# Fitting an antibody to the helices and loops of an AsnC family regulator

The surface covered by this antibody Fv lay on an AsnC family transcriptional regulator from Actinomycetota, whose sequence here may represent just one domain. It took in the sides of two helices and the loops beside them, mixing charged side chains with hydrophobic ones.

Target sequence: MVEAFLLIQCDMGTGAAVTGEIRKVPGVVLAHYVTGPYDLVARVEAEDLGTLSKLVDEVQLVPGVTRTMTCPILKV

Starting heavy and light chains: VH: EVKLQQSGAELARPGTSVKLSCKASGYLSKRFLFQWIKQRPGQGLEWIGAVIWRSGVTRFSQKFKGKATLTADKSSSTAYMQLSSLSSEDSAVYFCARLVVETGDRTYRIGEYWGQGTSVTVSA VL: DIVMTQSQKFMSTSIGDRVSITCKASQNIYYFLAWYQQKPGQSPKLLIYSASNRNTGVPDRFIGSESGTDFTLTISNMQSEDLADYFCQQQSPFNGAFGAGTKLELK

Backbone model:
Amino acid sequence: MVEAFLLIQCDMGTGAAVTGEIRKVPGVVLAHYVTGPYDLVARVEAEDLGTLSKLVDEVQLVPGVTRTMTCPILKV
Amino acid sequence: EVKLQQSGAELARPGTSVKLSCKASGYLSKRFLFQWIKQRPGQGLEWIGAVIWRSGVTRFSQKFKGKATLTADKSSSTAYMQLSSLSSEDSAVYFCARLVVETGDRTYRIGEYWGQGTSVTVSA
Amino acid sequence: DIVMTQSQKFMSTSIGDRVSITCKASQNIYYFLAWYQQKPGQSPKLLIYSASNRNTGVPDRFIGSESGTDFTLTISNMQSEDLADYFCQQQSPFNGAFGAGTKLELK
Repeated sequence: MVEAFLLIQCDMGTGAAVTGEIRKVPGVVLAHYVTGPYDLVARVEAEDLGTLSKLVDEVQLVPGVTRTMTCPILKV
Repeated sequence: EVKLQQSGAELARPGTSVKLSCKASGYLSKRFLFQWIKQRPGQGLEWIGAVIWRSGVTRFSQKFKGKATLTADKSSSTAYMQLSSLSSEDSAVYFCARLVVETGDRTYRIGEYWGQGTSVTVSA
Repeated sequence: DIVMTQSQKFMSTSIGDRVSITCKASQNIYYFLAWYQQKPGQSPKLLIYSASNRNTGVPDRFIGSESGTDFTLTISNMQSEDLADYFCQQQSPFNGAFGAGTKLELK
């Protein structure tokens, strides 16, 4: 099990739609439209790194998404 | 520059399967996917589904779940669609289209390149 | 699934006229809408993407616009080569629904 946060930027005015579409991607546990330098934060889980990569590819294809940053969760 | 060549016409019997191909030439390393579209004679366009080129992930319209299977072979730059349990209602022209995904500043482009279509005829 | 509704199946027009073809989405799809032209025996041709952006090589007379969930393709000096079927499509890799199409005919 691999867990990560995705930091997502989207086109102006598309945040609500992008949030809704991100929530439909398998492996997205939660997604929220937020304030700050990124527009959305999603928590995701995947079986392995390969599955995580496919999930990120799907997120990046959501209409309105312009940039993503994948932040794997460290076990401390 | 980018060309999509679809496989030739298919004549099939009810209850059988057919596998259609869509070969891309002039491939670019952009994010893209292939979509498949059905058009019955004299009727409109129906979206069947799509395959994401990089990951192989597929999505289908609800109507075509269980009817169509989509795959991509990166080594041959070819997308495939298999239609199963054929009936007369599956008789149509099937198009593939390559969707190049460009994003940013109110831009999301899809459907720029289309294949020529493949005719499938299902008859007893 | 999202439904794209083109309420006019046929539209009669004359050369030189201004013609508007409409498409309504069943829910908010923002600017993620494409317009295609299809002539008999041919593959569809992309005219407009992102609701209002003309694809390469598309004449300036083709104008895409949006208002909420209502989308319009306007031809501002109809030419004989513009007689065709026109389809809207939601731009999504997850659900690319088409409208039923509008056939543009001469009066």

All structures and binding effects described here were computed, and none was measured. Numbering runs sequentially along each chain. Antibody residues are always marked heavy or light, and unmarked residues belong to the target.

At the start, heavy Arg54 and heavy Arg59 formed salt bridges with the target's Asp57 and Glu58, while heavy Ile52 and heavy Val101 rested against Leu61. Light-chain aromatics lay over Thr14, Ala17 and Pro63. A script chose the mutations, and each trial was compared with the parent sequence, meaning the best design up to that point.

## The Pro63 loop and the strand beyond it

The first trial combined heavy Val57Thr, heavy Ile110Ala and light Phe32Leu, and predicted binding was weaker. Light Phe32 had covered Thr14, Pro63 and Gly64, whereas heavy Val57 only grazed Glu58 and heavy Ile110 had no lasting contact. The mutant could not be placed reliably on the target. Losing the aromatic ring may have mattered, but its effect could not be separated from the others.

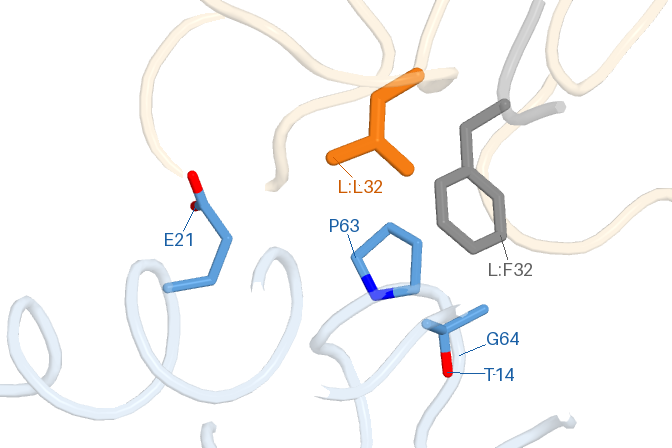
Light Phe32Leu near Thr14, Glu21, Pro63 and Gly64, with the old side chain in gray, the new one in orange and target residues in blue. Each close-up shows one of several predicted models, with close polar atoms joined by dashes; some don't hold up in repeat predictions, and the text doesn't count them.

Heavy Phe32Thr, tried alone, was predicted to be beneficial and entered the parent sequence. Neither residue at this CDR-H1 position held a contact with the target. Over in CDR-H3, however, heavy Thr103 gained a hydrogen bond to the backbone of Val65. The effect was presumably indirect, perhaps because a smaller side chain let the neighboring loops settle differently.

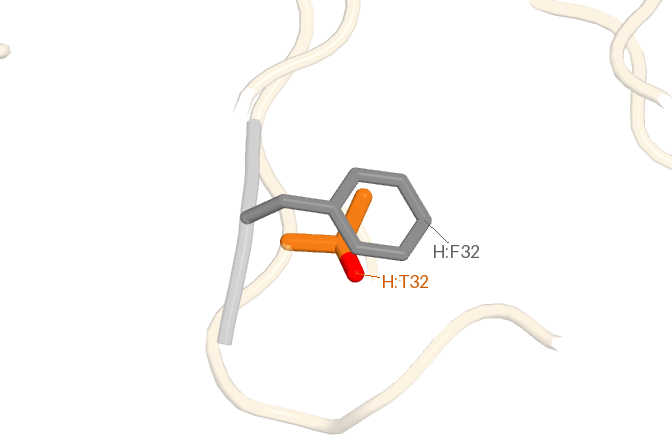
Heavy Phe32Thr, with no target residue close enough to be drawn.

With heavy Arg54Tyr, heavy Val101Asp and heavy Thr103Val together, predicted binding became much weaker. The original residues had supplied, respectively, a salt bridge to Asp57 and a hydrogen bond to Ser53, hydrophobic contact with Leu61, and the bond to Val65. No trustworthy pose emerged for the mutant. Tyrosine lacks the charge to pair with Asp57, and a carboxylate is a poor neighbor for leucine, so either could have contributed.

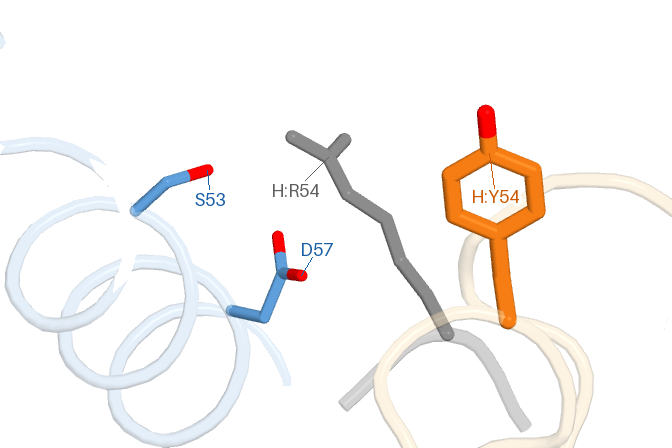
Heavy Arg54Tyr beside the target's Ser53 and Asp57.

Trial 4 brought together heavy Leu99Arg, heavy Thr103Val and light Phe32Met. The set was predicted to be beneficial, and all three were carried forward. Heavy position 99 stayed out of contact, while heavy Val103 exchanged the threonine's hydrogen bond for packing against Thr66. Light Met32 kept Pro63 but lay against Ala17 and Glu21 in place of Thr14 and Gly64.

The whole pose shifted as well. Heavy Arg106 and heavy Tyr108 lost hydrogen bonds to Asp11 and Leu61, respectively, and light Tyr30 left Gly13. In return, heavy Arg31 settled against Gln60 and bonded to the backbone of Val65 and Thr66. The gain may have come from this new seating, and no single mutation could be credited.

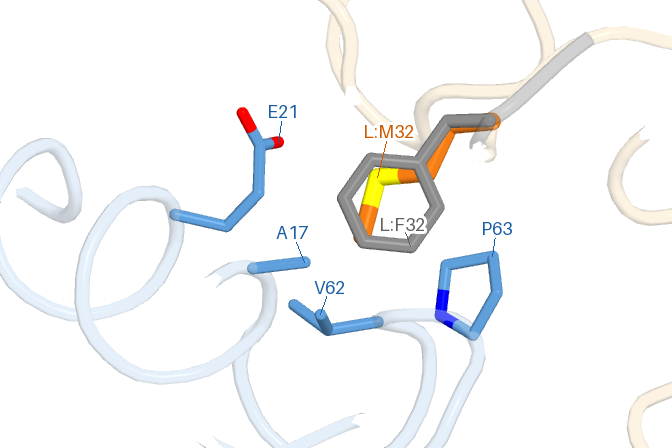
Light Phe32Met near Ala17, Glu21, Val62 and Pro63, with the old binder laid onto the new pose.

## Around Glu21, Gln60 and Leu61

Light Ser92Asp was predicted to be strongly deleterious. The serine, in CDR-L3, had made a hydrogen bond to Glu21, and with aspartate the complex no longer took a dependable pose. The likely reason was that a hydroxyl can donate a hydrogen bond to glutamate, whereas another carboxylate repels it.

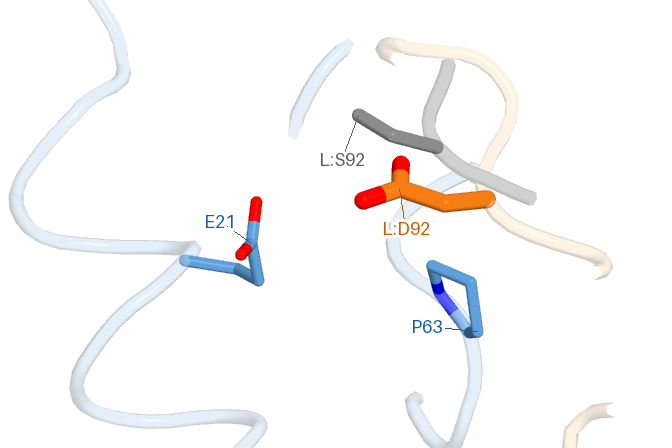
Light Ser92Asp beside the target's Glu21 and Pro63.

Pairing heavy Arg31Lys with heavy Tyr108Thr also made predicted binding much weaker. Heavy Arg31 had bonded to the backbone at Gln60, Val65 and Thr66. Lysine still touched Gln60 but kept only the bond to Thr66, plausibly because its compact amine cannot span carbonyls as arginine's broad guanidinium can. Heavy Tyr108 had covered Asp11, Pro63 and Gly64. Threonine retained Gly64 and bonded to Asp11 through its backbone, but it left Pro63, as did heavy Ile110.

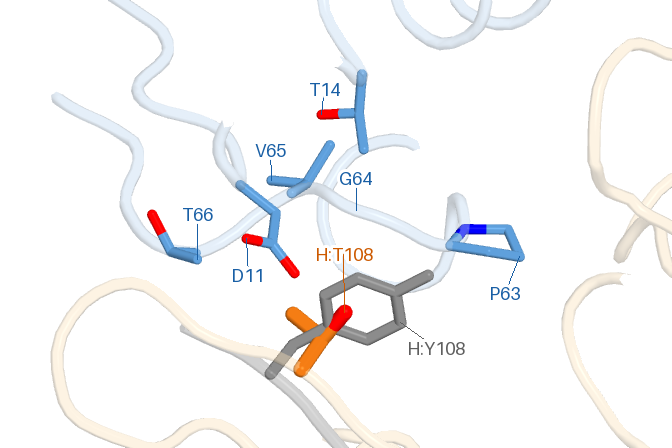
Heavy Tyr108Thr among Asp11, Thr14, Pro63, Gly64, Val65 and Thr66.

Predicted binding was weaker after heavy Lys30Leu. The lysine had only brushed Gln60, and leucine made no persistent contact. So faint an interaction did little to explain the result.

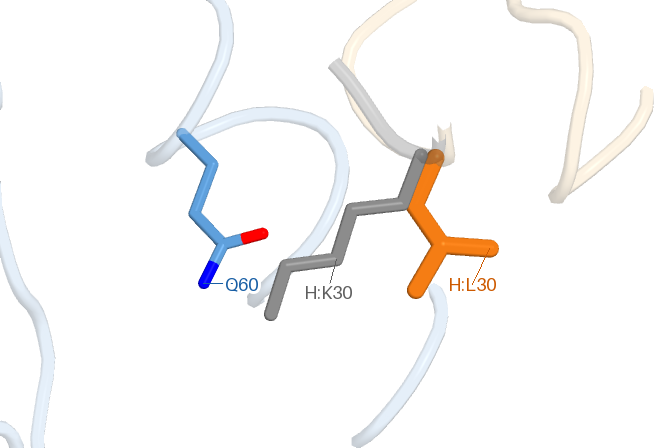
Heavy Lys30Leu near the target's Gln60.

In trial 8, heavy Val101Ile and heavy Gly104Ser gave stronger predicted binding, and both joined the parent sequence. Heavy Ile101 met Leu61 just as valine had, with an extra carbon to offer that hydrophobic surface. Heavy Ser104 lost the glycine's glancing contact with Thr66, while nearby heavy Thr107 gained a hydrogen bond to Asp11. A snugger fit or a less flexible CDR-H3 could each have helped.

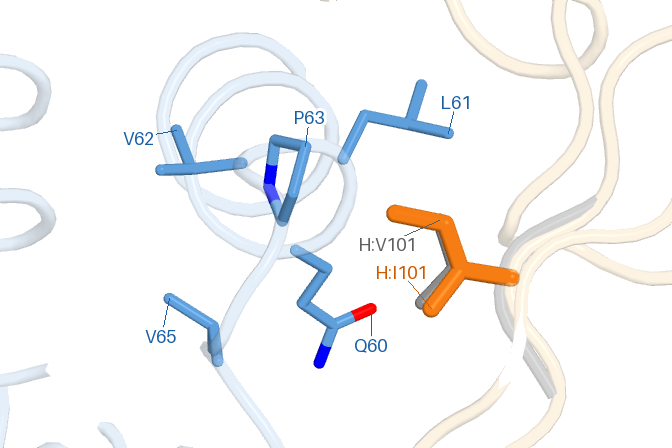
Heavy Val101Ile among Gln60, Leu61, Val62, Pro63 and Val65.

## The Thr14 and Ala17 helix and its surroundings

The combination of light Tyr31Phe and light Phe94His was predicted to be deleterious. Light Phe31 preserved the tyrosine's contacts with Thr14, Ala17 and Pro63 but had no hydroxyl to bond to the Pro63 backbone. Light His94 kept the phenylalanine's contacts with Val25 and Glu58, reached Lys24, and added hydrogen bonds to Glu21 and Glu58. Extra polar contacts need not be a net gain, since the groups involved must first give up their bonds to water.

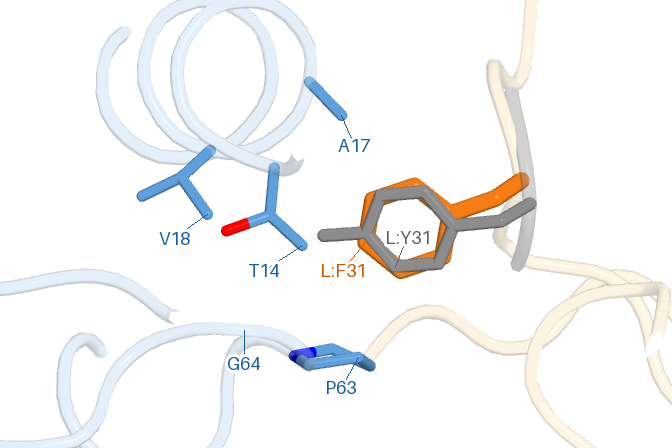
Light Tyr31Phe near Thr14, Ala17, Val18, Pro63 and Gly64.

Light Tyr31Phe next appeared with heavy Leu33Tyr, and predicted binding was far weaker. The bond to the Pro63 backbone vanished again. Heavy Tyr33 touched Leu61 as leucine had, but heavy Thr107 lost Asp11, heavy Ile110 lost Pro63 and light Tyr30 lost Ala16. These scattered losses suggested that the bulkier ring might have disturbed the fit, although neither mutation was tested alone.

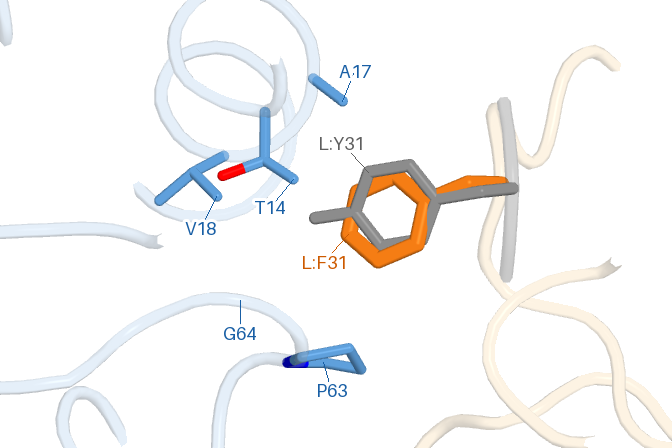
Light Tyr31Phe in trial 10, with Thr14, Ala17, Val18, Pro63 and Gly64.

Heavy Glu112Met was predicted to be neutral, and the parent sequence kept its glutamate. Neither side chain at this CDR-H3 position engaged the target. Heavy Ile101 picked up a contact with Pro63, to no evident advantage.

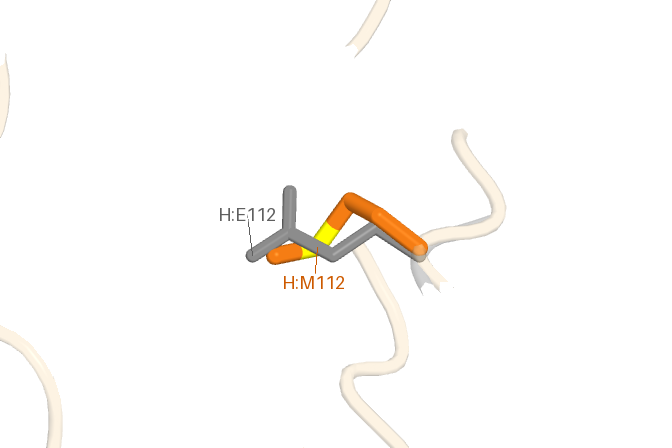
Heavy Glu112Met, with no target residue near enough to show.

For heavy Ser55Phe with light Tyr31Glu, the prediction was weaker binding. Heavy Phe55 added Ser53 to the serine's contacts with Lys54 and Asp57. Light Glu31 merely skimmed Gly13, Thr14 and Ala17, giving up both the ring's packing and its bond to Pro63. Heavy Thr107 still touched Asp11 but no longer bonded to it. A charged side chain was probably a poor cover for this largely nonpolar patch.

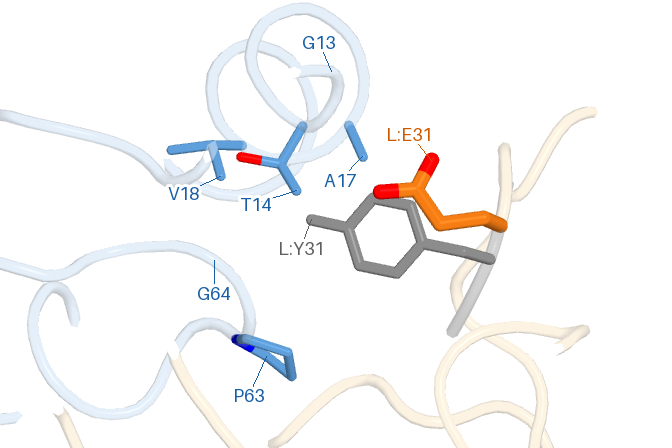
Light Tyr31Glu near Gly13, Thr14, Ala17, Val18, Pro63 and Gly64.

## The helix from Lys54 to Leu61

Trial 13 introduced heavy Arg54Pro, heavy Ser55Gly and light Pro93Tyr, which together were predicted to be deleterious. Heavy Pro54 could not form the salt bridge to Asp57, and heavy Gly55 hardly reached Lys54 or Asp57. Light Pro93 had nestled against Leu61 and Val62, whereas tyrosine lay against Glu58 and hydrogen-bonded to it. That new bond apparently did not repay the lost charge pairing and hydrophobic contact.

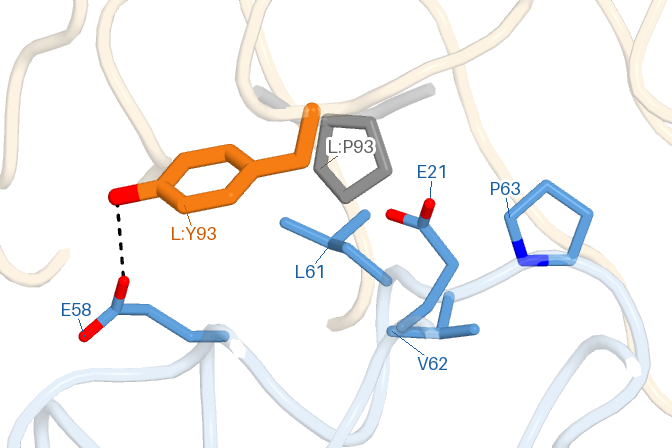
Light Pro93Tyr among Glu21, Glu58, Leu61, Val62 and Pro63.

Much weaker binding was predicted for heavy Leu33Gln, heavy Ser55Val and light Ser50Leu. Heavy Gln33 abandoned Leu61, heavy Val55 kept the serine's partners Lys54 and Asp57, and light Leu50 firmed up a marginal contact with Pro63. Heavy Tyr108 gained a bond to the Gly64 backbone, but heavy Arg54 lost its packing against Asp57, heavy Thr107 its bond to Asp11, and heavy Ile110 its contact with Pro63. Removing a hydrophobic partner from Leu61 was one plausible cause.

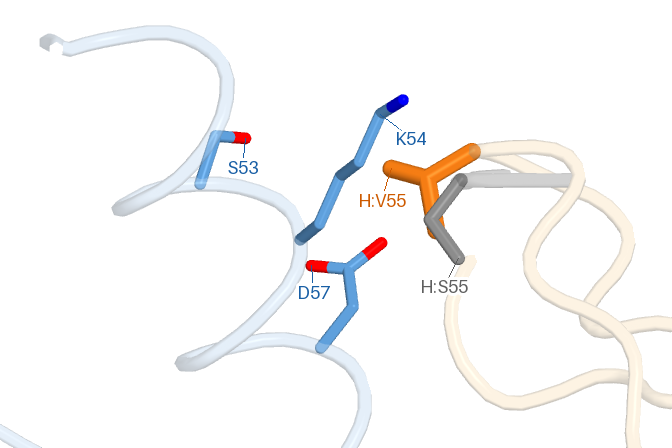
Heavy Ser55Val beside Ser53, Lys54 and Asp57.

## Under the CDR3 loops and along the rim

Heavy Ile101Arg, heavy Val103Ile and light Phe94Ala were predicted to be highly deleterious as a group. Heavy Arg101 left Leu61 to lie against Thr66 and bond to the backbone of Gln60, Val65 and Thr66, while heavy Arg31 lost its hold on Gln60 and Val65. The new arginine thus seemed to compete for a site already occupied. Heavy Ile103 fell away from Thr66 and light Ala94 from Val25 and Glu58. A backbone bond from heavy Tyr108 to Asp11 and a contact between light Gln91 and Pro63 did not compensate.

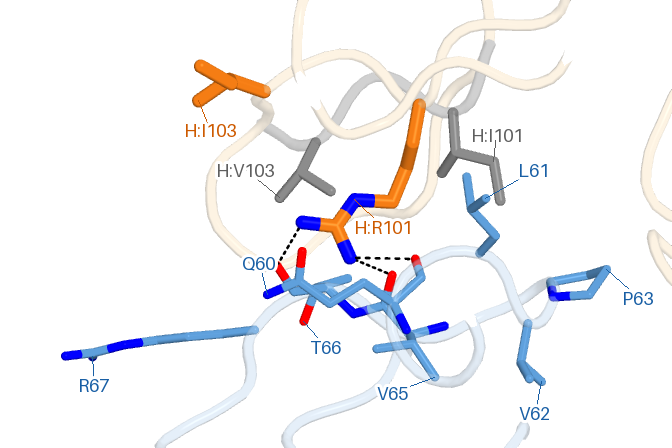
Heavy Ile101Arg and heavy Val103Ile near Gln60, Leu61, Val62, Pro63, Val65, Thr66 and Arg67.

Heavy Ile110Tyr with light Phe94Asn left predicted binding far weaker. Heavy Tyr110 failed to keep the isoleucine's contact with Pro63. Light Asn94 only grazed Lys24 and Glu58, where phenylalanine had lain against Val25 and Glu58, and heavy Thr107 lost its bond to Asp11. Both mutations removed nonpolar contact, which probably accounted for the decline.

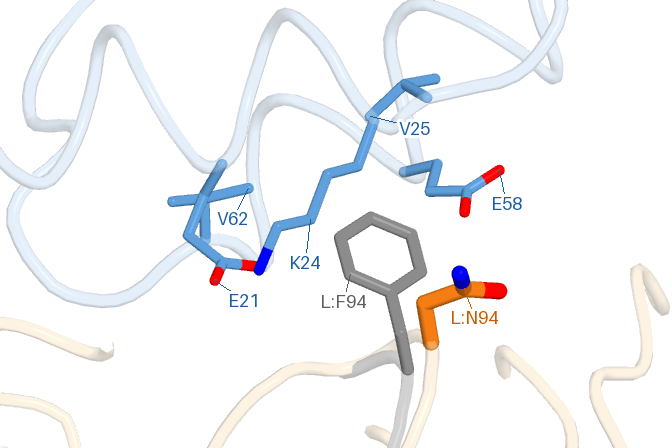
Light Phe94Asn near Glu21, Lys24, Val25, Glu58 and Val62.

Trial 17 combined heavy Val57His, heavy Thr107Val and light Tyr30Lys, and predicted binding was weaker. Heavy His57 loosened the valine's contact with Lys54. Heavy Val107 had no hydroxyl for Asp11, although heavy Tyr108 gained a backbone bond there. Light Lys30 kept Ala17 but lost Ala16, perhaps because a thin, charged chain covers alanines less well than a ring does.

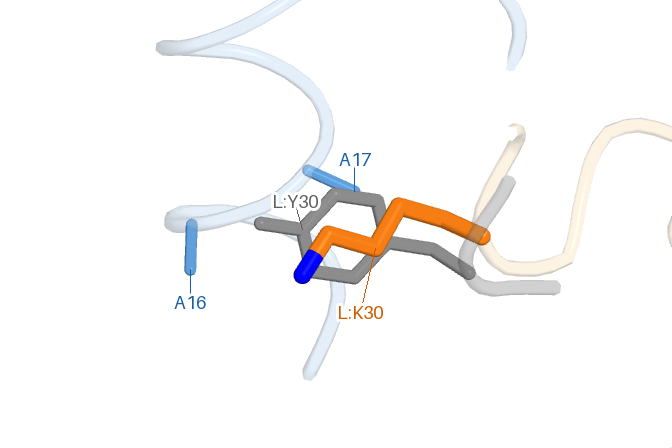
Light Tyr30Lys beside the target's Ala16 and Ala17.

## What the target asked of a binder

The best design came from trial 8. It carried heavy Phe32Thr, Leu99Arg, Val101Ile, Thr103Val and Gly104Ser, plus light Phe32Met. Its interface was modelled with confidence, and its predicted binding was far stronger than that of the starting design.

Final heavy and light chains: VH: EVKLQQSGAELARPGTSVKLSCKASGYLSKRTLFQWIKQRPGQGLEWIGAVIWRSGVTRFSQKFKGKATLTADKSSSTAYMQLSSLSSEDSAVYFCARRVIEVSDRTYRIGEYWGQGTSVTVSA VL: DIVMTQSQKFMSTSIGDRVSITCKASQNIYYMLAWYQQKPGQSPKLLIYSASNRNTGVPDRFIGSESGTDFTLTISNMQSEDLADYFCQQQSPFNGAFGAGTKLELK

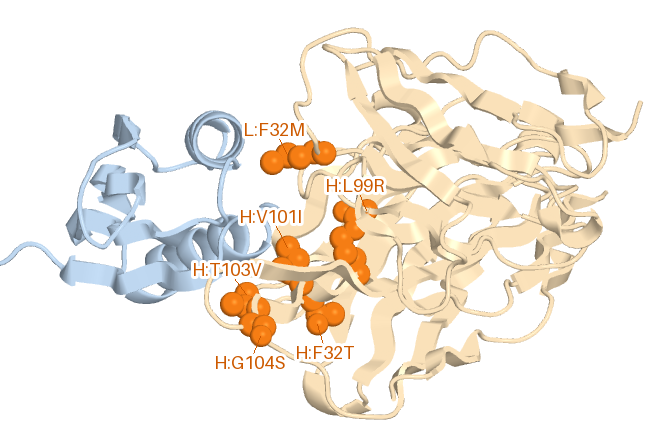
The final complex, with the target in pale blue, the binder in pale orange and side chains that differ from the start as orange spheres.

The predictions favored a hydrophobic center over the target's Leu61, Val62 and Pro63, supplied by aliphatic residues at heavy 33, 52, 101 and 110, light Pro93 and light Met32. Aromatic rings extended it, with light Tyr30 and light Tyr31 over the Ala17 helix, light Phe94 over Val25, and heavy Tyr108 over Pro63 and Gly64.

Around that center, they favored well-matched polar partners: heavy Arg54 and heavy Arg59 for Asp57 and Glu58, and hydroxyls at light 92 and heavy 107 for Glu21 and Asp11. Exposed target backbone was served by heavy Arg31 at Gln60, Val65 and Thr66, and by the hydroxyl of light Tyr31 at Pro63.

Most of these preferences were inferred from combined mutations, and the clearest single warning was against an acidic residue facing Glu21. The predictions also disfavored designs that put charged or polar residues against Leu61, removed the aromatic rings, or traded established hydrophobic packing for extra hydrogen bonds.